The starting design was a 67-residue minibinder, modelled with its single strand threaded between two strands of a bacterial response regulatory domain-containing protein and its two helices resting against the target's first helix.

Target sequence: MGANPRNQELLSAFVQRMGYEAVRADDLDAVDDILDHRLNIKIALVDVTGFDQGVWQRCARLHGQGIPLLVISPKQSAAIRKMSFSHGAQAVLVKPLGMRELADMIHGFMQA

Starting sequence: PPPPPKGKIIIMMSEGETPTDRRFARAFDEVERALRRLGLENNPEARDAALYPLAKAWLSSSDEDEQ

Predicted complex (target, then binder):
Amino acid sequence: MGANPRNQELLSAFVQRMGYEAVRADDLDAVDDILDHRLNIKIALVDVTGFDQGVWQRCARLHGQGIPLLVISPKQSAAIRKMSFSHGAQAVLVKPLGMRELADMIHGFMQA
Amino acid sequence: PPPPPKGKIIIMMSEGETPTDRRFARAFDEVERALRRLGLENNPEARDAALYPLAKAWLSSSDEDEQ
């Protein structure tokens, strides 16, 4: 319990009300485990803050499996946007997250 | 029977970087405390009913309002 999962749980409640199952990844190894088990993942929401550069390798791995990736950033950052799109992100969401923007993006990916 | 989930979404988030994030982390703690007082902290339906409105409020908030 080193990290505080409150925002993760709030976001999980939101996506569950949209009708999706939330699969929580507390660290980079958890992402690897989810991908190793070939779960039917529709979208990945990845906050790149608080993780080391290994997060970009997981973004690339998600992209390589055809999973749409939304990167969440703490601020407008050209460097984060560049790294995100270079590693397969479909979009970069800047905190604070917008409910309408997030819902619209999720619906857009599920419609495709 | 309940409809099947539309699919799975991976969520990987860090905590608490913005004033808004910290405000809603505190609000989350208050909700958890209230659920414990009622003996509902492990009840999925009660947790959903209490936490979803908070999630909506969090996702509708802006740090600009706290400037």

The binder's strand, K8 to M13, formed backbone hydrogen bonds with target E21–A25 on one side and K42–D47 on the other. Its helices covered target L10 and F14, bordered by salt bridges. All structures and binding effects described here were computed, not measured in a laboratory.

## Step 1: I11→H, L54→Q, L59→F

With I11→H, L54→Q and L59→F, the starting design was predicted to remain by far the better binder. Strand residue I11 had touched target Q8, L11 and S12, while in the second helix L54 met target L10 and L59 met F14, L97 and M99. The variant could not be placed reliably; added polarity or bulk may have disturbed these largely nonpolar contacts.

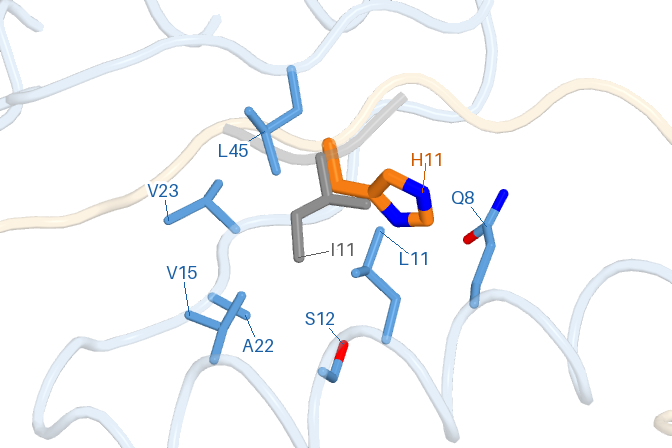
I11→H near target Q8, L11 and S12, with the old side chain gray, the new one orange and target residues blue. The close-ups each come from a single predicted structure, whose polar contacts are dashed; the text goes by what most predictions agree on, which may be fewer bonds.

## Step 2: I10→W, F28→Y, A55→Y

Here I10→W, F28→Y and A55→Y sharply lowered predicted binding, leaving no dependable complex. Strand residue I10 had nestled among target I34, I41 and A44, and helical F28 and A55 both adjoined target L10. Every replacement was larger, suggesting crowding.

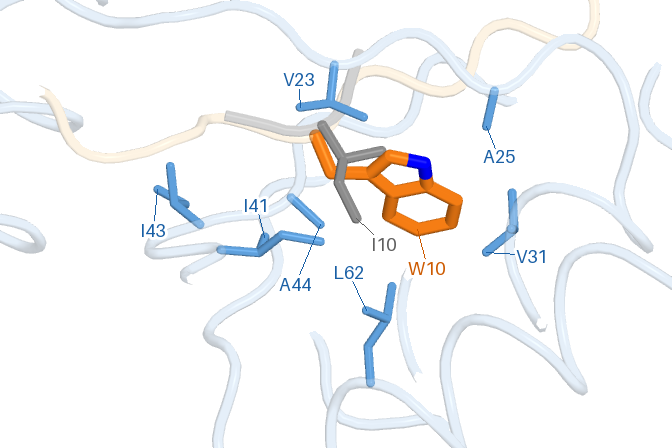
I10→W beside target V31, I41 and A44.

## Step 3: K8→E, E15→Y

The variant carrying K8→E and E15→Y was computed to bind far more weakly than the current lead. K8 had lain against target E21, V23 and I41, whereas loop residue E15 only grazed N4, R6 and N7. No reliable arrangement emerged, perhaps because the new glutamate repelled target E21.

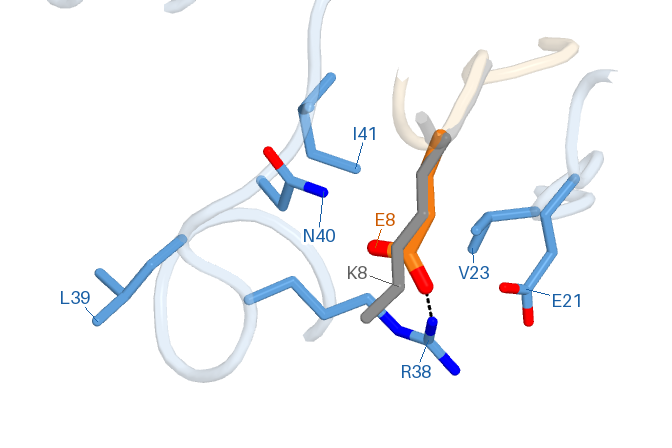
K8→E beside target E21, V23 and I41.

## Step 4: E17→Y, R47→E

E17→Y and R47→E left the design a weaker predicted binder, of uncertain placement. Loop residue E17 had hardly reached target T49 and K95, but R47, in the second helix, had formed a salt bridge with target E9. Reversing that charge probably turned attraction into repulsion.

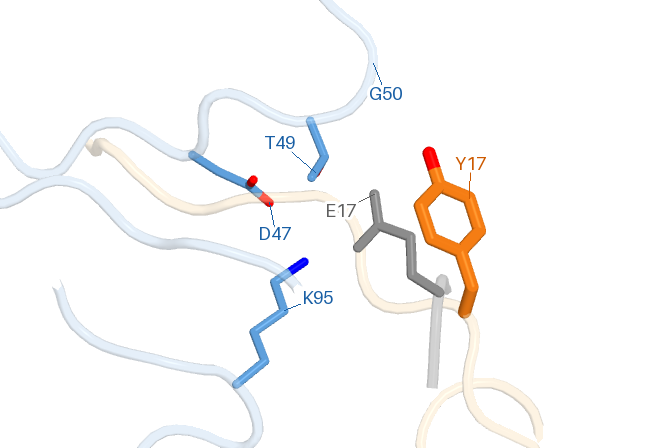
E17→Y near target T49 and K95, with the variant laid onto the earlier pose.

## Step 5: P5→M, W58→L

One would expect the P5→M, W58→L variant to bind much more weakly than the current lead. P5 was peripheral, skimming target G19 and E21, while helical W58 spanned N7, L10 and L11. No convincing complex formed, plausibly because leucine could not cover the same surface.

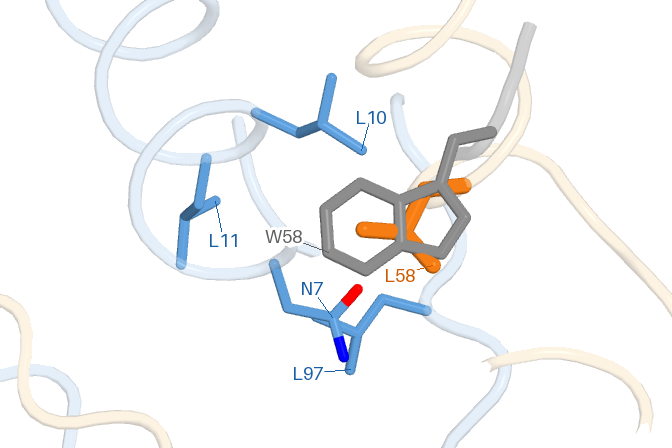
W58→L beside target N7, L10 and L11.

## Step 6: E15→H, D29→Y

Introducing E15→H and D29→Y lowered predicted affinity and left the binding mode unresolved. E15 had made little contact, but D29, in the first helix, had paired with target R6. Tyrosine cannot supply that salt bridge, which may account for the loss.

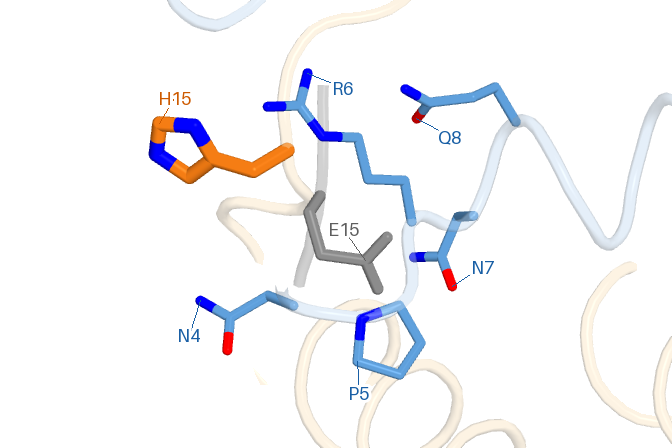
E15→H near target N4, R6 and N7.

## Step 7: E15→D, F28→L

With E15→D and F28→L, the current lead was roughly matched in predicted binding, and it was retained. L28 kept the contacts with target R6, E9 and L10, so an aromatic ring seemed dispensable there. D15 gained a backbone hydrogen bond to target D52, possibly offset by their neighbouring negative charges.

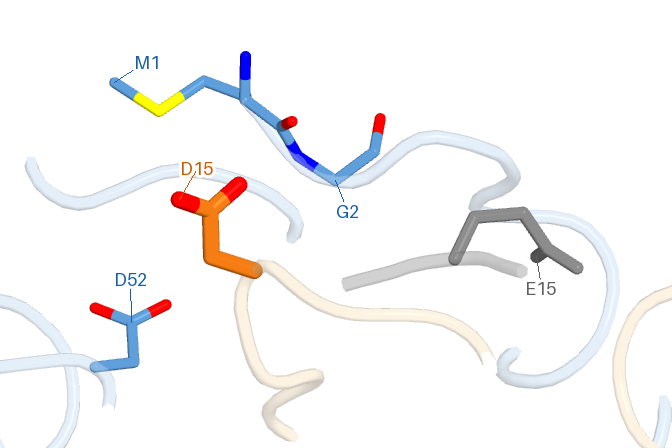
E15→D near target G2 and D52, with the old binder laid onto the new pose.

## Step 8: E15→I, D21→E

Here E15→I and D21→E reduced predicted binding, and no trustworthy structure resulted. E15 had been marginal, while D21, in the first helix, had formed a salt bridge with target K95. Glutamate preserved the charge, but its extra length may have spoiled the geometry.

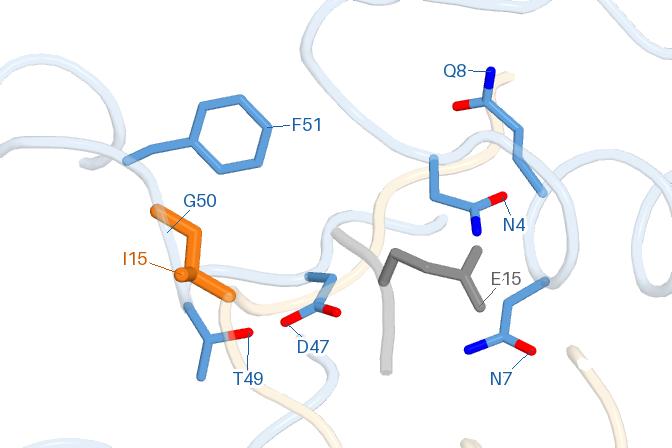
E15→I near target N4, N7 and Q8, with the variant laid onto the earlier pose.

## Step 9: D21→S, Y52→R

The variant with D21→S and Y52→R was computed to bind more weakly than the current lead, with no settled position. Serine removed the charge facing target K95. Helical Y52 had lain across target F14 and R17, where an arginine would probably meet repulsion.

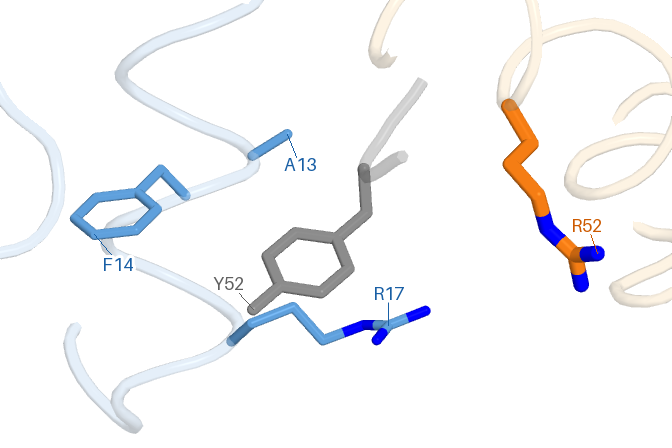
Y52→R beside target F14 and R17, with the variant laid onto the earlier pose.

## Step 10: I11→L, M12→Q

I11→L and M12→Q made the design a stronger predicted binder, and it became the current lead. Binder L11 kept the strand pairing, newly reached target A22 and L45, and gained a backbone hydrogen bond to Q8. Q12 exchanged contact with target L28 for V31. Binder G16 and D21 also gained backbone hydrogen bonds to target N7. Leucine's different branching may have seated the strand better, though neither mutation was tested alone.

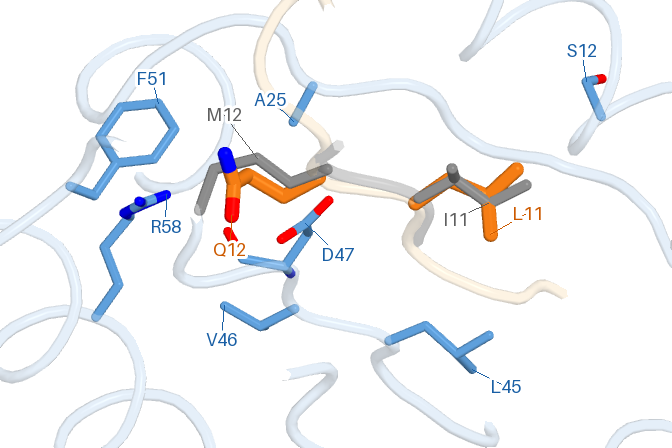
I11→L and M12→Q among target S12, A25, L45 and F51.

## Step 11: M13→F, D48→L, K56→M

One would expect the M13→F, D48→L, K56→M variant to bind more tightly than the current lead, which it replaced. At the strand's end, F13 added target L11 to the existing contacts with Q8 and D47. In the second helix, D48 had by now only brushed target R17, whereas L48 lay against A13 and Q16; M56 stayed beside M99. Greater nonpolar coverage probably helped, although the binder also shifted and lost a backbone bond to target A25.

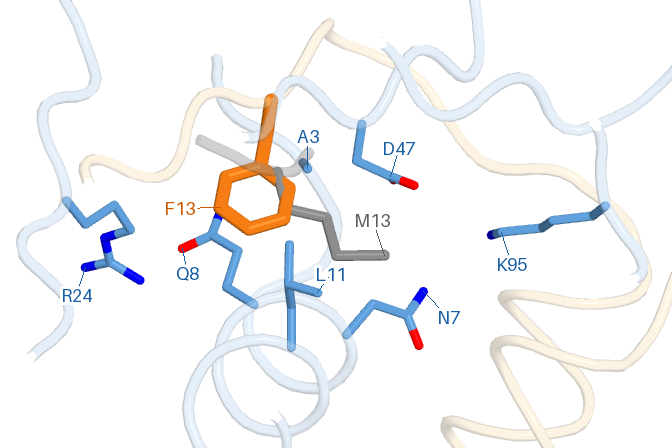
M13→F among target Q8, L11 and D47.

## Step 12: P5→K, A34→V

Introducing P5→K and A34→V greatly lowered predicted affinity. K5 touched target E21, where proline had only skimmed G19 and Y20, and helical position 34 had no steady target contact before or after. The backbone bond to target A25 even returned, so the contacts did not explain the decline.

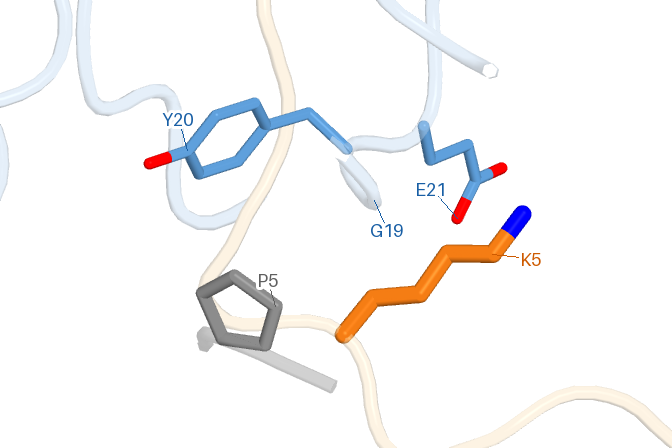
P5→K near target G19, Y20 and E21.

## Step 13: L11→R, D63→E

Against L11→R and D63→E, the current lead was predicted to remain much the better binder. Loop residue D63 had scarcely reached target P74, but binder L11 had been enclosed by target L11, S12, A22 and L45. The variant found no reliable fit, consistent with the cost of burying a long, charged side chain.

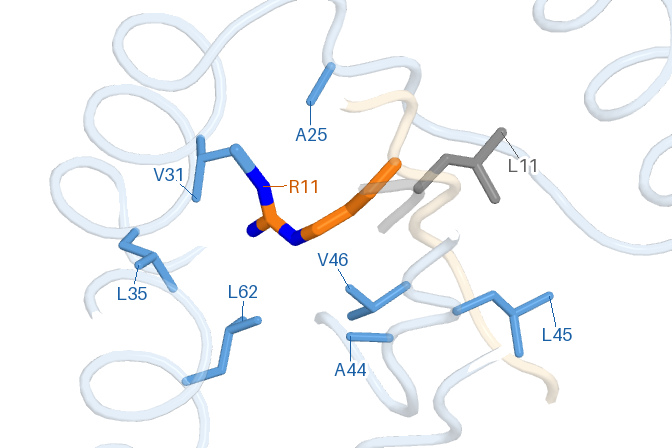
L11→R with target A25, V31 and L45.

## Step 14: K6→M, I9→Y, L51→Y

Here K6→M, I9→Y and L51→Y cut predicted binding severely, leaving the complex ill defined. K6 had lain loosely by target N40 and K42. Strand residue I9 had filled a hydrophobic site formed by target V15, Y20, I43, L45 and M110, and helical L51 had touched L10. Either tyrosine may have been too bulky.

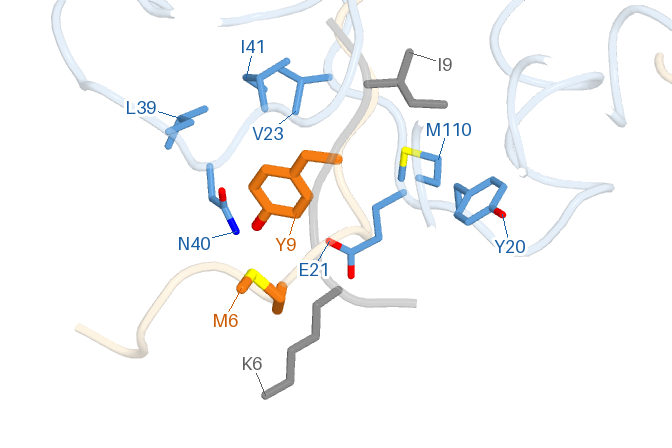
I9→Y and K6→M near target Y20, N40 and M110.

## Step 15: F13→V, E15→Y

The variant bearing F13→V and E15→Y was computed to bind far more weakly than the current lead. V13 touched target A3, N7 and Q8 but lost L11 and D47, along with a backbone hydrogen bond to R58. Y15 touched target G2 and D52 without the backbone bond E15 had made to D52. Valine was probably too short, though tyrosine may have shared the cost.

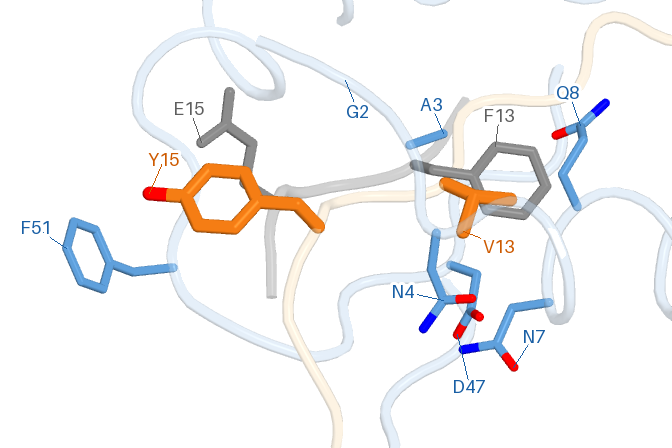
F13→V and E15→Y near target G2, N7, Q8 and D47.

## Step 16: Q12→F, E45→K

Q12→F and E45→K yielded a stronger predicted binder, which became the current lead. F12 gave up glutamine's hydrogen bonds to target A25 and R58, kept contact with V46, R58 and L62, and added V31. Binder I10 also reached V31, and binder L11 regained its backbone bond to A25. Helical position 45 had no steady target contact either way, so better filling of this largely nonpolar pocket was the likelier cause.

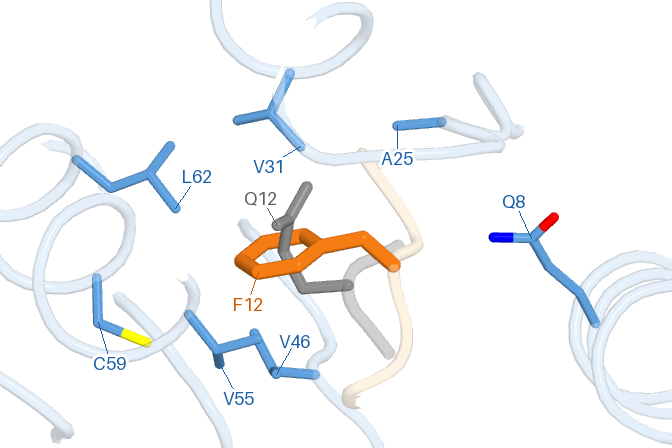
Q12→F among target V31, V46 and L62.

## Step 17: K6→H, F12→Y, L48→F

One would expect the K6→H, F12→Y, L48→F variant to bind much more weakly than the current lead. Y12 left target V46, R58 and L62 for A25, D27, L28 and V55, perhaps because its hydroxyl did not fit the pocket. H6 lost a backbone hydrogen bond to target N40, and F48 lost contact with Q16.

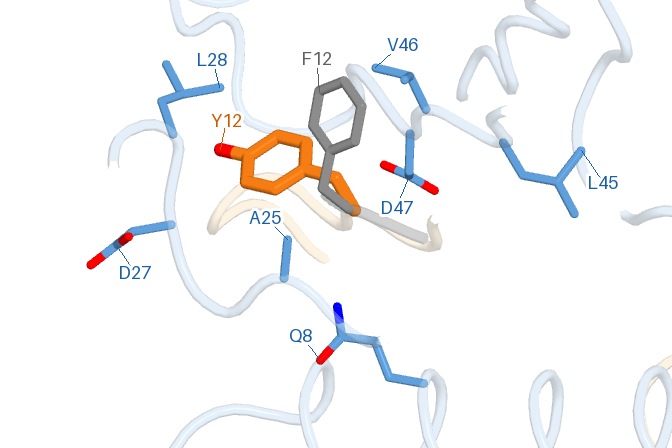
F12→Y near target A25, D27, L28 and V46.

## Step 18: F12→W, E15→Q, A25→E

Introducing F12→W, E15→Q and A25→E markedly lowered predicted affinity. W12 kept phenylalanine's contacts and extended to target A25, L28, V55 and C59. Q15 bonded through its backbone to target T49 instead of D52, and helical E25 lost target A3 but formed a salt bridge with R6. Meanwhile, binder D21 lost its bonds to target N7 and K95, and I10 left V31, suggesting that local gains displaced other contacts.

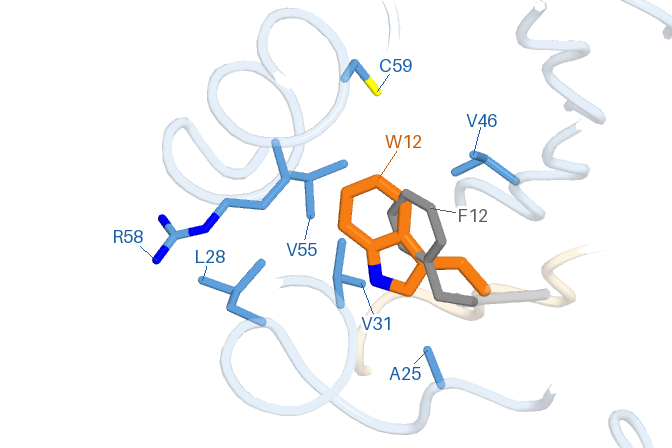
F12→W among target L28, V31, V55 and C59.

## The final design

The best design came from step 16 and carried I11→L, M12→F, M13→F, E45→K, D48→L and K56→M. It was predicted to bind far better than the start, through a confidently modelled interface.

Final sequence: PPPPPKGKIILFFSEGETPTDRRFARAFDEVERALRRLGLENNPKARLAALYPLAMAWLSSSDEDEQ

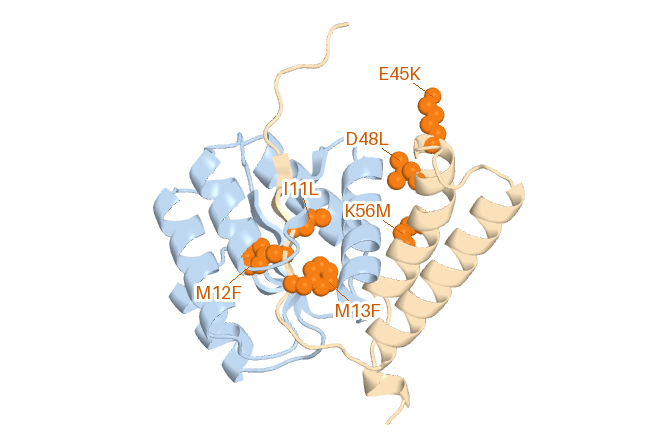
The whole final complex, with the target pale blue, the binder pale orange and side chains that differ from the start as orange spheres.

Because mutations were always combined, preferences at single positions remained inferences. The predictions favored a binder strand hydrogen-bonded on both edges, with aliphatic I9, I10 and L11, and phenylalanines at 12 and 13 facing the target's V31/V46/L62 pocket and Q8/L11/D47 surface, respectively. On the helices, they favored hydrophobic side chains over target L10, A13, F14 and M99, supplied by binder F28 (or leucine), L48, L51, Y52, L54, A55, M56, W58 and L59. Around these, binder K8, D21, D29 and R47 complemented the charges of target E21, K95, R6 and E9.

The predictions argued against reversing or removing those charges, placing bulky aromatics at binder positions 9 and 10, putting histidine or arginine at 11, exceeding phenylalanine's size at 12, and shrinking 13 or 58.